Mutations in a minibinder against a DUF2621 family protein

The target is a DUF2621 family protein from Myxococcota, possibly a single domain of it.

Target sequence: MSDLAFFGVSHVDFPTTSLPRALAFLSSMGFSQKRAGEGFIDVDAHTLSVRLVEVRKVEHPVTLRIQVSDVEAAVKKACASGATVRYEAMRTPQQEIFAQVQDRDGNSLVLWRECTEDEFDHVPELPKQMTWEPDADALLKLLLKSVPALFRALARRRVAKNAEHLAGRRNLVTREEVIRSYILSSAKITRYRNRAPLVAAGIDVSRYEADFESD

Starting binder sequence: SVDLSGLSKVERVVYKYIVEFFLEWPGIDDELSDEELVELVKRGNRTISEEMARLVVRLIREFFRQRR

Folding the sequences together gives this model.
């Protein structure tokens, strides 16, 4: 018995005191009925199969976590089908927007999405190889907010590495190295897009035209 | 451009963002292993799953392979 195989989850049982009510609840979230039998209804959505099971009393309610495109709209849709709000939409420390709705039997749906790029304000810290003036580091973080969140760590690594290279044997990164590296790290043909974040940060971009034109 | 017919709908969306980013910010640090790239993606995206982070890195590598 050295190998054990698991072939997946067949379905999750969803206990309910009313099959019509549970069906309406899950149908509001995109589940479709596949079949019905005595005391049960099978519903499917995407990769999840759920069996609604009629019971006299729900002893162990379930929670389904469902990713949605619009949390507030999903809450409204669920409530139109008889759910009540347990937690209104809120941002979590994990940078998600989530809400929770509940049926009469205590079964619940956690409705969630990831924060959008505009909602995600984090610029990740990376190790430094030399001393950075505090206003240089602050400027880099400010400039990188214009980069989509998915790629901010990659962009920071590249710009910081190039800024430290420009600083060279001085072993001190100032705002000058950050500005020049921010320009030089992007492709010449698209560098013009870097002008607006620099202007917004108070930088006189006319001083750096040579870098915008550099190969 | 790469043939996207073998990619899922989610993969196609991710690949589009990769193309848009790396056209502006070309190159990738050749010193970085796939594991280091996964860590950078995860550090920038606190809620990203391990599976999704590895997908992003795989598609980044595919993007640069196609441009050789």
């Amino acid at each position: 018995m050295s190998d054990l195989a698991f072939f997946g989850v067949s379905h999750v049982d969803f206990p309910t005191t009313s099959l019509p009510r549970a069906l309406a609840f899950l149908s509001s979230m995109g589940f479709s009925q596949k079949r019905a039998g005595e005391g049960f209804i099978d519903v499917d959505a995407h990769t999840l199969s759920v069996r609604l099971v009629e019971v006299r009393k729900v002893e162990h309610p379930v929670t389904l976590r469902i990713q949605v495109s619009d949390v507030e709209a999903a809450v409204k849709k669920a409530c139109a089908s008889g759910a009540t709000v347990r937690y209104e939409a809120m941002r979590t420390p994990q940078q998600e927007i989530f809400a929770q709705v509940q049926d009469r039997d205590g079964n619940s749906l956690v409705l969630w999405r990831e924060c959008t790029e505009d909602e995600f304000d984090h610029v990740p810290e990376l190790p430094k190889q030399m001393t950075w003036e505090p206003d240089a580091d602050a400027l880099l973080k400010l400039l990188l907010k214009s980069v989509p969140a998915l790629f901010r760590a990659l962009a920071r690594r590249r710009v910081a590495k190039n800024a430290e290279h420009l600083a060279g044997r001085r072993n001190l990164v100032t705002r000058e190295e950050v500005i020049r590296s921010y320009i030089l790290s992007s492709a010449k043909i698209t560098r013009y897009r870097n002008r607006a974040p620099l202007v917004a940060a108070g930088i006189d971009v006319s001083r750096y035209e040579a870098d915008f034109e550099s190969d | 451009s790469v043939d996207l017919s073998g990619l899922s709908k989610v993969e196609r969306v991710v690949y589009k963002y990769i193309v848009e980013f790396f056209l502006e910010w070309p190159g990738i640090d050749d010193e970085l292993s796939d594991e280091e790239l996964v860590e950078l993606v995860k550090r920038g995206n606190r809620t990203i799953s391990e599976e999704m982070a590895r997908l992003v890195v795989r598609l980044i590598r595919e993007f640069f392979r196609q441009r050789r």

All structures and effects on binding described here were computed, and none was measured in a laboratory.

The first trial evaluated L32M, and the predicted effect on binding was unfavorable. In the parent sequence, L32 lay in a binder loop and rested against target R157. With methionine there, the binder could not be placed reliably. The branched leucine may have fitted along the arginine's hydrocarbon stem better than a more flexible chain did.

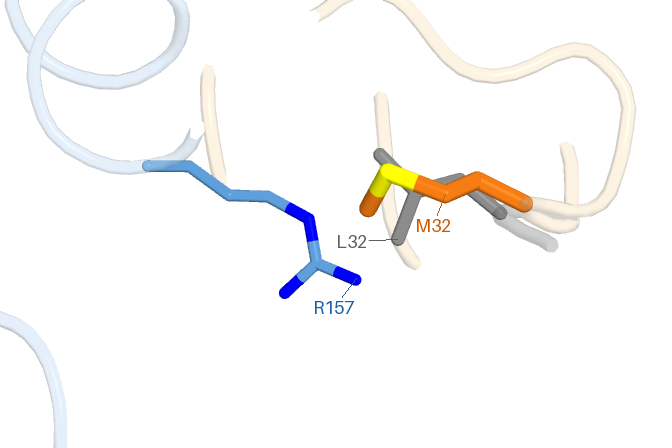
L32M overlaid on the parent pose near target R157, with the old side chain gray, the new one orange and target residues blue. Dashes in these pictures mark polar contacts in a single prediction; the text counts only contacts that most of the models share.

As long as L40A was included, the binder was predicted to fall far short of the parent sequence. L40, on the binder's second helix, had packed against target L126, A153 and L154. Alanine kept the helix-forming tendency but gave up most of the side chain, and no dependable complex emerged. This nonpolar patch probably needed leucine's reach.

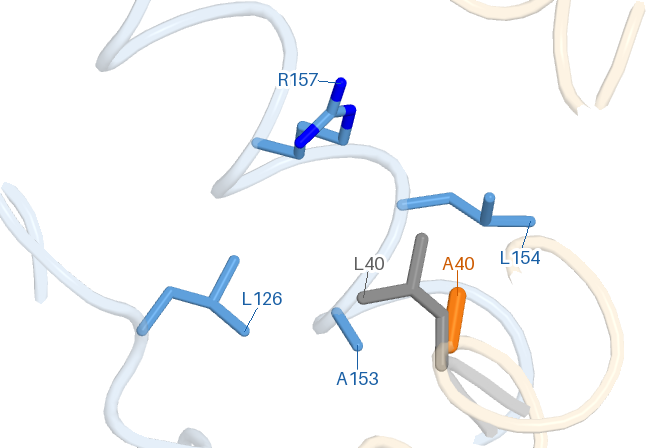
L40A overlaid on the parent pose, with target L126, A153, L154 and R157.

Relative to the parent sequence, I60A made the design a much poorer binder in the prediction. I60, on the third helix, had only grazed target L154, which hardly explained why the variant lacked a credible pose. The isoleucine may have mattered more for holding the binder's own helices together.

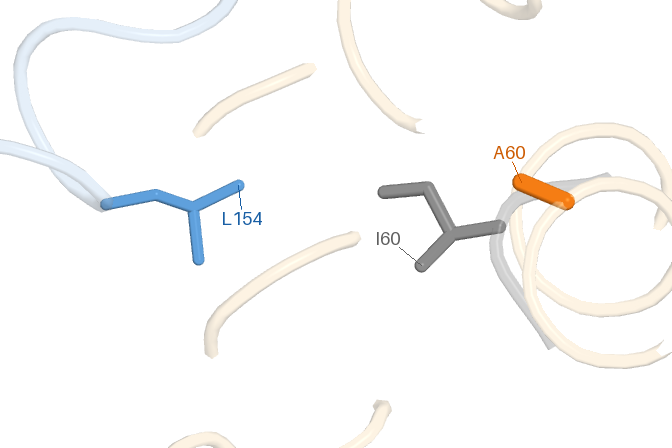
I60A overlaid on the parent pose beside target L154.

Following F22L+L23F+L40H, the binder was expected to bind far more weakly. On its first helix, F22 had lightly touched target F151 and L154, and L23 had brushed A187 and T190. The variant's position was uncertain. A polar histidine in place of the well-packed L40 was a plausible cause, although the three mutations could not be separated.

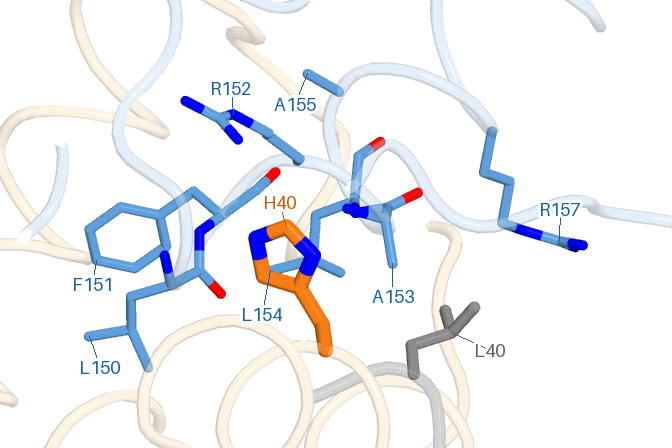
L40H overlaid on the parent pose, with target residues including L150, F151, A153 and L154.

The computed verdict on Y17A+I18E+N45L was greatly reduced binding. Binder Y17 and I18, both on the first helix, had packed against target F151, while the loop residue N45 had leaned on target L150 and hydrogen-bonded to its backbone. The mutations removed a ring, put a charge beside a hydrophobic surface and took away a hydrogen-bonding side chain. Any of these could have contributed to the lack of a well-defined complex.

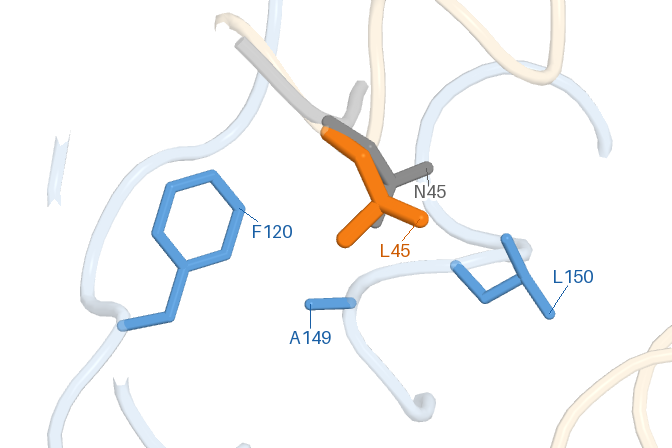
N45L overlaid on the parent pose near target F120, A149 and L150.

When F22L+G44A+N45D was evaluated, the prediction was strongly favorable, and this variant became the parent sequence. Neither L22 nor D45 kept a steady target contact, so the hydrogen bond from position 45 was gone. At the end of the second helix, G44 had grazed target P124, A149 and A153, whereas A44 just reached L150.

The binder also shifted. Its Y17 gained packing on target L150, F21 exchanged A155 for L154, and W25 left Y182 and S186 for A155. Alanine generally steadies a helix better than glycine, and the benefit may have come from reseating the hydrophobic face, but no single mutation could be credited. F22L had now appeared in both a losing and a winning combination.

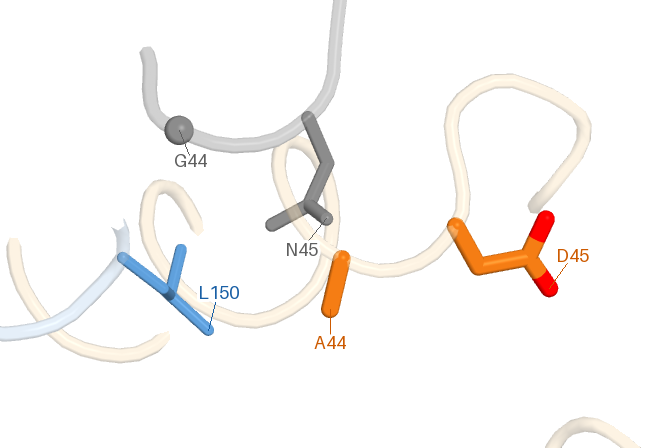
G44A and N45D near target L150, with the old binder overlaid on the new pose.

With P26W included, the binder was predicted to underperform the parent sequence by a wide margin. P26, in the loop after the first helix, had packed on target S186 and A187 and hydrogen-bonded through its backbone to R158. The variant found no reliable placement. Proline probably held the loop in a useful shape, whereas tryptophan freed the backbone and added considerable bulk.

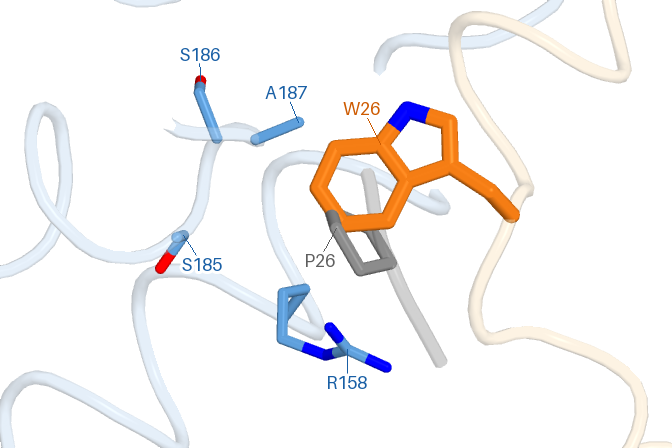
P26W overlaid on the parent pose, with target R158, S185, S186 and A187.

Compared with the parent sequence, L23Y+W25Y+G27Y gave a far poorer predicted binder. Binder L23 had had only marginal contact with target A187, but W25 had nestled against A155, V159 and S185, and the backbone of G27 had hydrogen-bonded to R158. No convincing pose was obtained. Tyrosine may have filled the tryptophan's site poorly or restricted the glycine's turn, though neither mutation was tested alone.

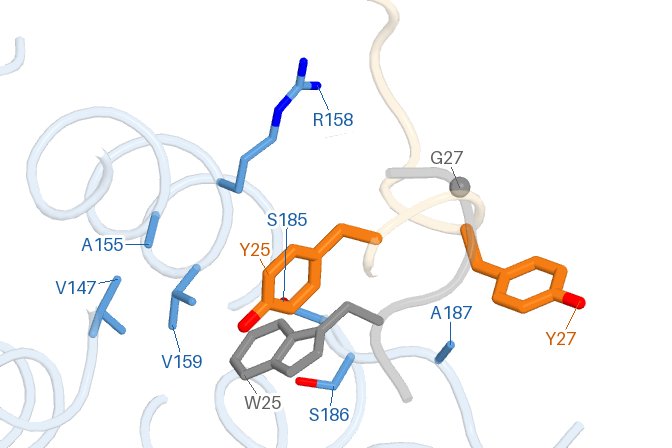
W25Y and G27Y, with target residues including A155, R158, V159 and S185.

After Y17E, binding was predicted to be much weaker. The ring of binder Y17 had lain against target L150 and F151, and with glutamate the arrangement of the complex became uncertain. A carboxylate offers little nonpolar surface and is costly to bury, which probably made it a poor partner for these residues.

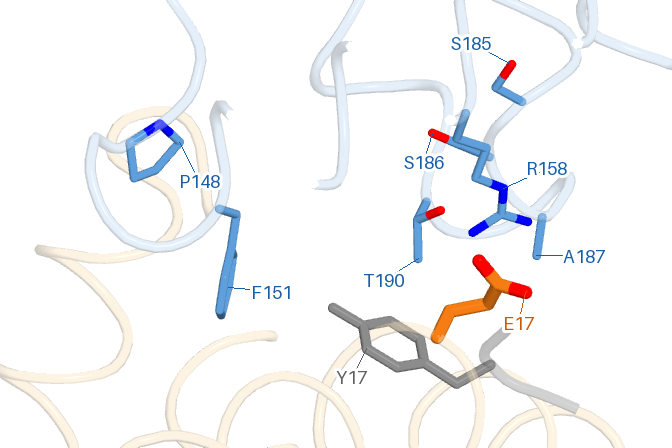
Y17E, with target residues including P148 and F151.

The verdict on F21V was a large predicted loss of binding. F21, a helical turn beyond Y17 on the binder, had packed against target F151 and L154. Valine was also hydrophobic, yet it yielded no trustworthy pose. The site seemed to require the length and broad face of the ring, and valine's lower helix propensity may have added to the cost.

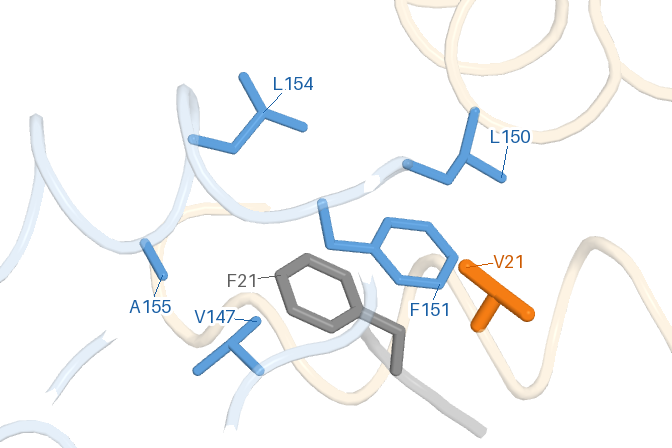
F21V overlaid on the parent pose, with target residues including L150, F151 and L154.

R43L was evaluated next, and the computed call was strongly unfavorable. R43, on the binder's second helix, had packed against target L150. Leucine might have seemed a natural match for that neighbor, but the variant could not be positioned with confidence. The packing contact alone did not explain this, and arginine's length or charge may have been needed.

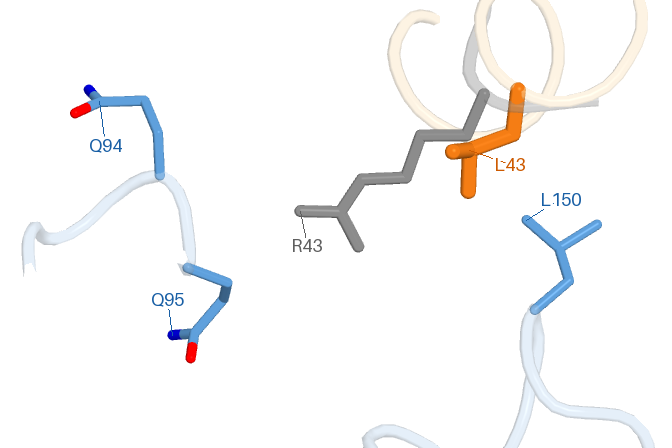
R43L overlaid on the parent pose near target Q94, Q95 and L150.

As long as it carried I18A, the binder was expected to trail the parent sequence badly. Binder I18 had joined Y17 and F21 around target F151, and shortening it left no well-defined complex. Together with the earlier combination containing I18E, this suggested that the position needed a substantial nonpolar side chain.

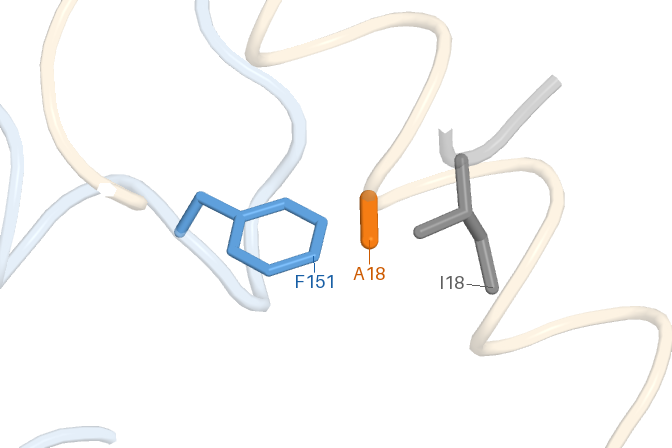
I18A beside target F151.

Relative to the parent sequence, Y17H made the design a much worse predicted binder. Histidine kept an aromatic ring where binder Y17 had met target L150 and F151, but no reliable pose followed. Its ring is smaller and more polar, so, like glutamate and alanine, it probably could not supply tyrosine's broad packing surface.

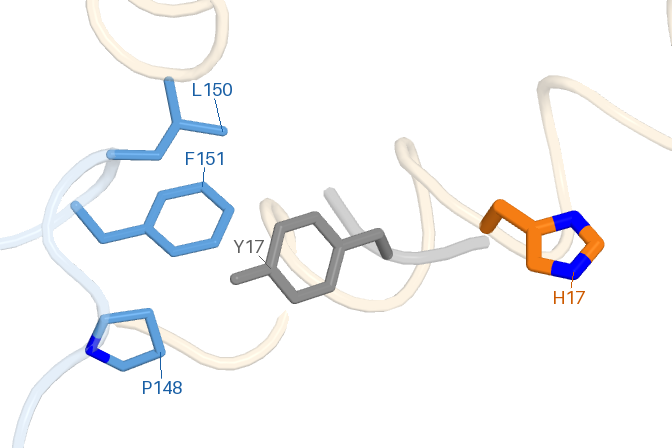
Y17H overlaid on the parent pose, with target P148, L150 and F151.

Following D29L, the binder was predicted to bind more strongly, and the mutation was carried into the parent sequence. In the starting design this loop aspartate had formed salt bridges with target R157 and K161, but by this trial it had no steady target contact. Leucine made none either.

Instead, the pose moved. Binder V10 gained packing on target H46, W25 traded A155 for Y182, and the backbone of R43 formed a hydrogen bond to Q67, while G27 lost its bond to R158. The effect was presumably indirect, perhaps through a change in the loop's preferred shape.

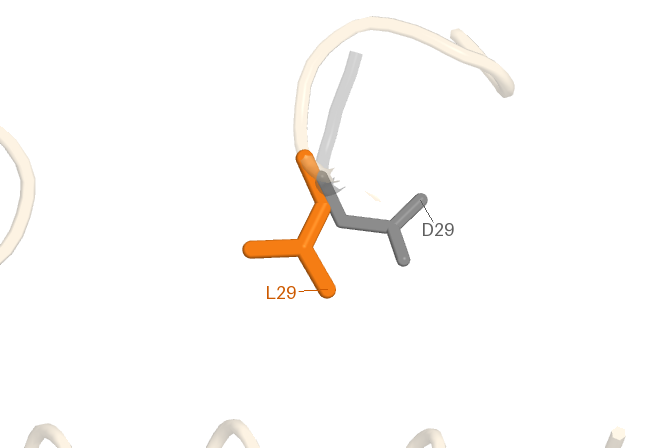
D29L with the old binder overlaid on the new pose and no target residue close enough to be drawn.

For L23V+E24R+L40G, the computed verdict was sharply reduced binding. Binder L23 had only skimmed target A187, but E24 had formed a salt bridge with R193 and a backbone-to-backbone hydrogen bond with A187. L40 had been packing on target L150, F151 and L154. The variant had no dependable pose. Charge repulsion at position 24 and a missing side chain at 40 were both plausible causes, and the trial did not distinguish them.

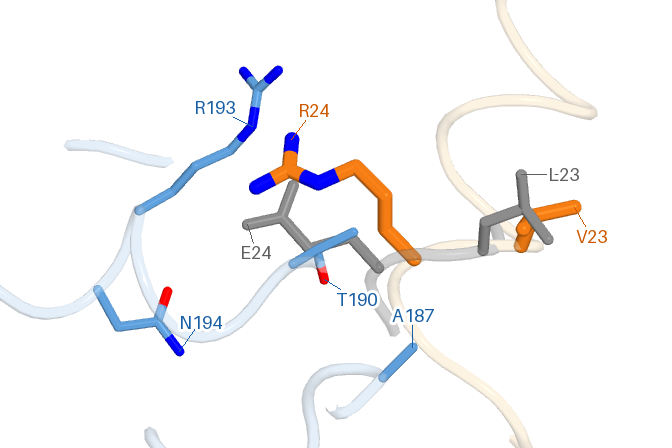
E24R and L23V, with target A187, T190, R193 and N194.

S8V was evaluated for its effect on binding, and the prediction was favorable, so it too entered the parent sequence. Position 8 lay in the loop just before the binder's first helix. Neither serine nor valine touched the target consistently, so the contacts did not explain the gain.

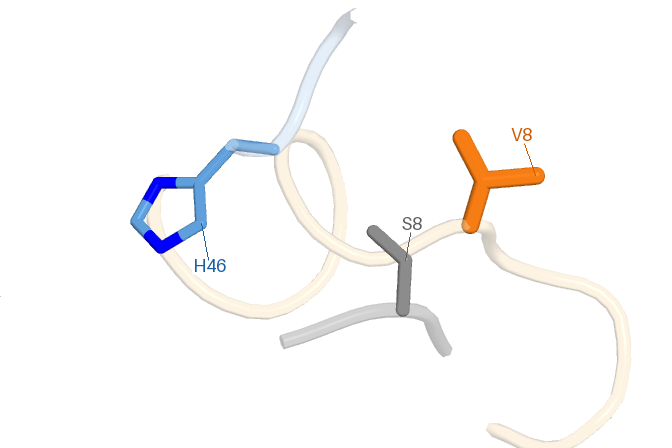
S8V near target H46.

With I28W+L40V+R46N included, the binder was predicted to perform far below the parent sequence. Binder I28 had packed from its loop on target L154 and R158, and L40 on L150, F151 and L154. R46, in the following loop, had formed a salt bridge with target E114 and a backbone hydrogen bond to Q67. No credible complex was found. Crowding at 28, shorter reach at 40 and the lost charge at 46 could each have played a part.

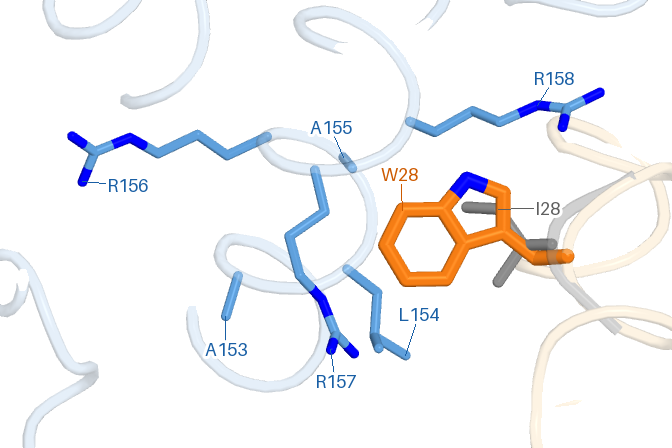
I28W overlaid on the parent pose, with target residues including L154, R157 and R158.

The best design overall carried S8V+F22L+D29L+G44A+N45D. It had a confidently modelled interface and was predicted to bind far better than the starting design.

Final binder sequence: SVDLSGLVKVERVVYKYIVEFLLEWPGILDELSDEELVELVKRADRTISEEMARLVVRLIREFFRQRR

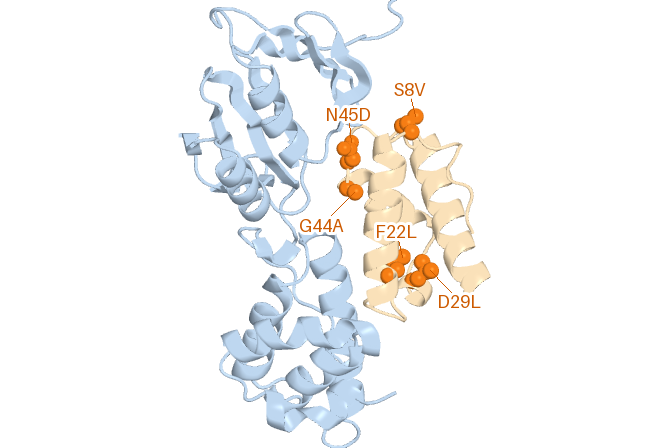
The whole final complex, with the target pale blue, the binder pale orange and side chains that differ from the start as orange spheres.

The predictions favored a binder that covered target L150, F151 and L154 with large, closely fitting side chains. Tyrosine at binder position 17, isoleucine at 18, phenylalanine at 21 and leucine at 40 carried this center, and every smaller or more polar replacement, alone or in combination, fared much worse. Binder I28 and L32 extended the cover over target L154. Beside them, W25 lay against target V147, V159, Y182 and S185, and a compact proline at 26 was preferred to tryptophan against S186 and A187.

Around this center, the favored design matched the target's charges, pairing binder E24 with target R193, E31 with R158 and K161, and R43 and R46 with E114. Of these, only R43 was mutated alone, and before its salt bridge appeared. The binder's backbone at 43, 44 and 46 hydrogen-bonded to target Q67, while K9 and V10 rested on target H46.

The predictions argued against trimming the hydrophobic center, placing charge in it, enlarging P26 or shortening a likely structural residue such as I60. The modelled gains came from mutations with little or no direct target contact, which left the central side chains intact and in two trials shifted how they sat on the target.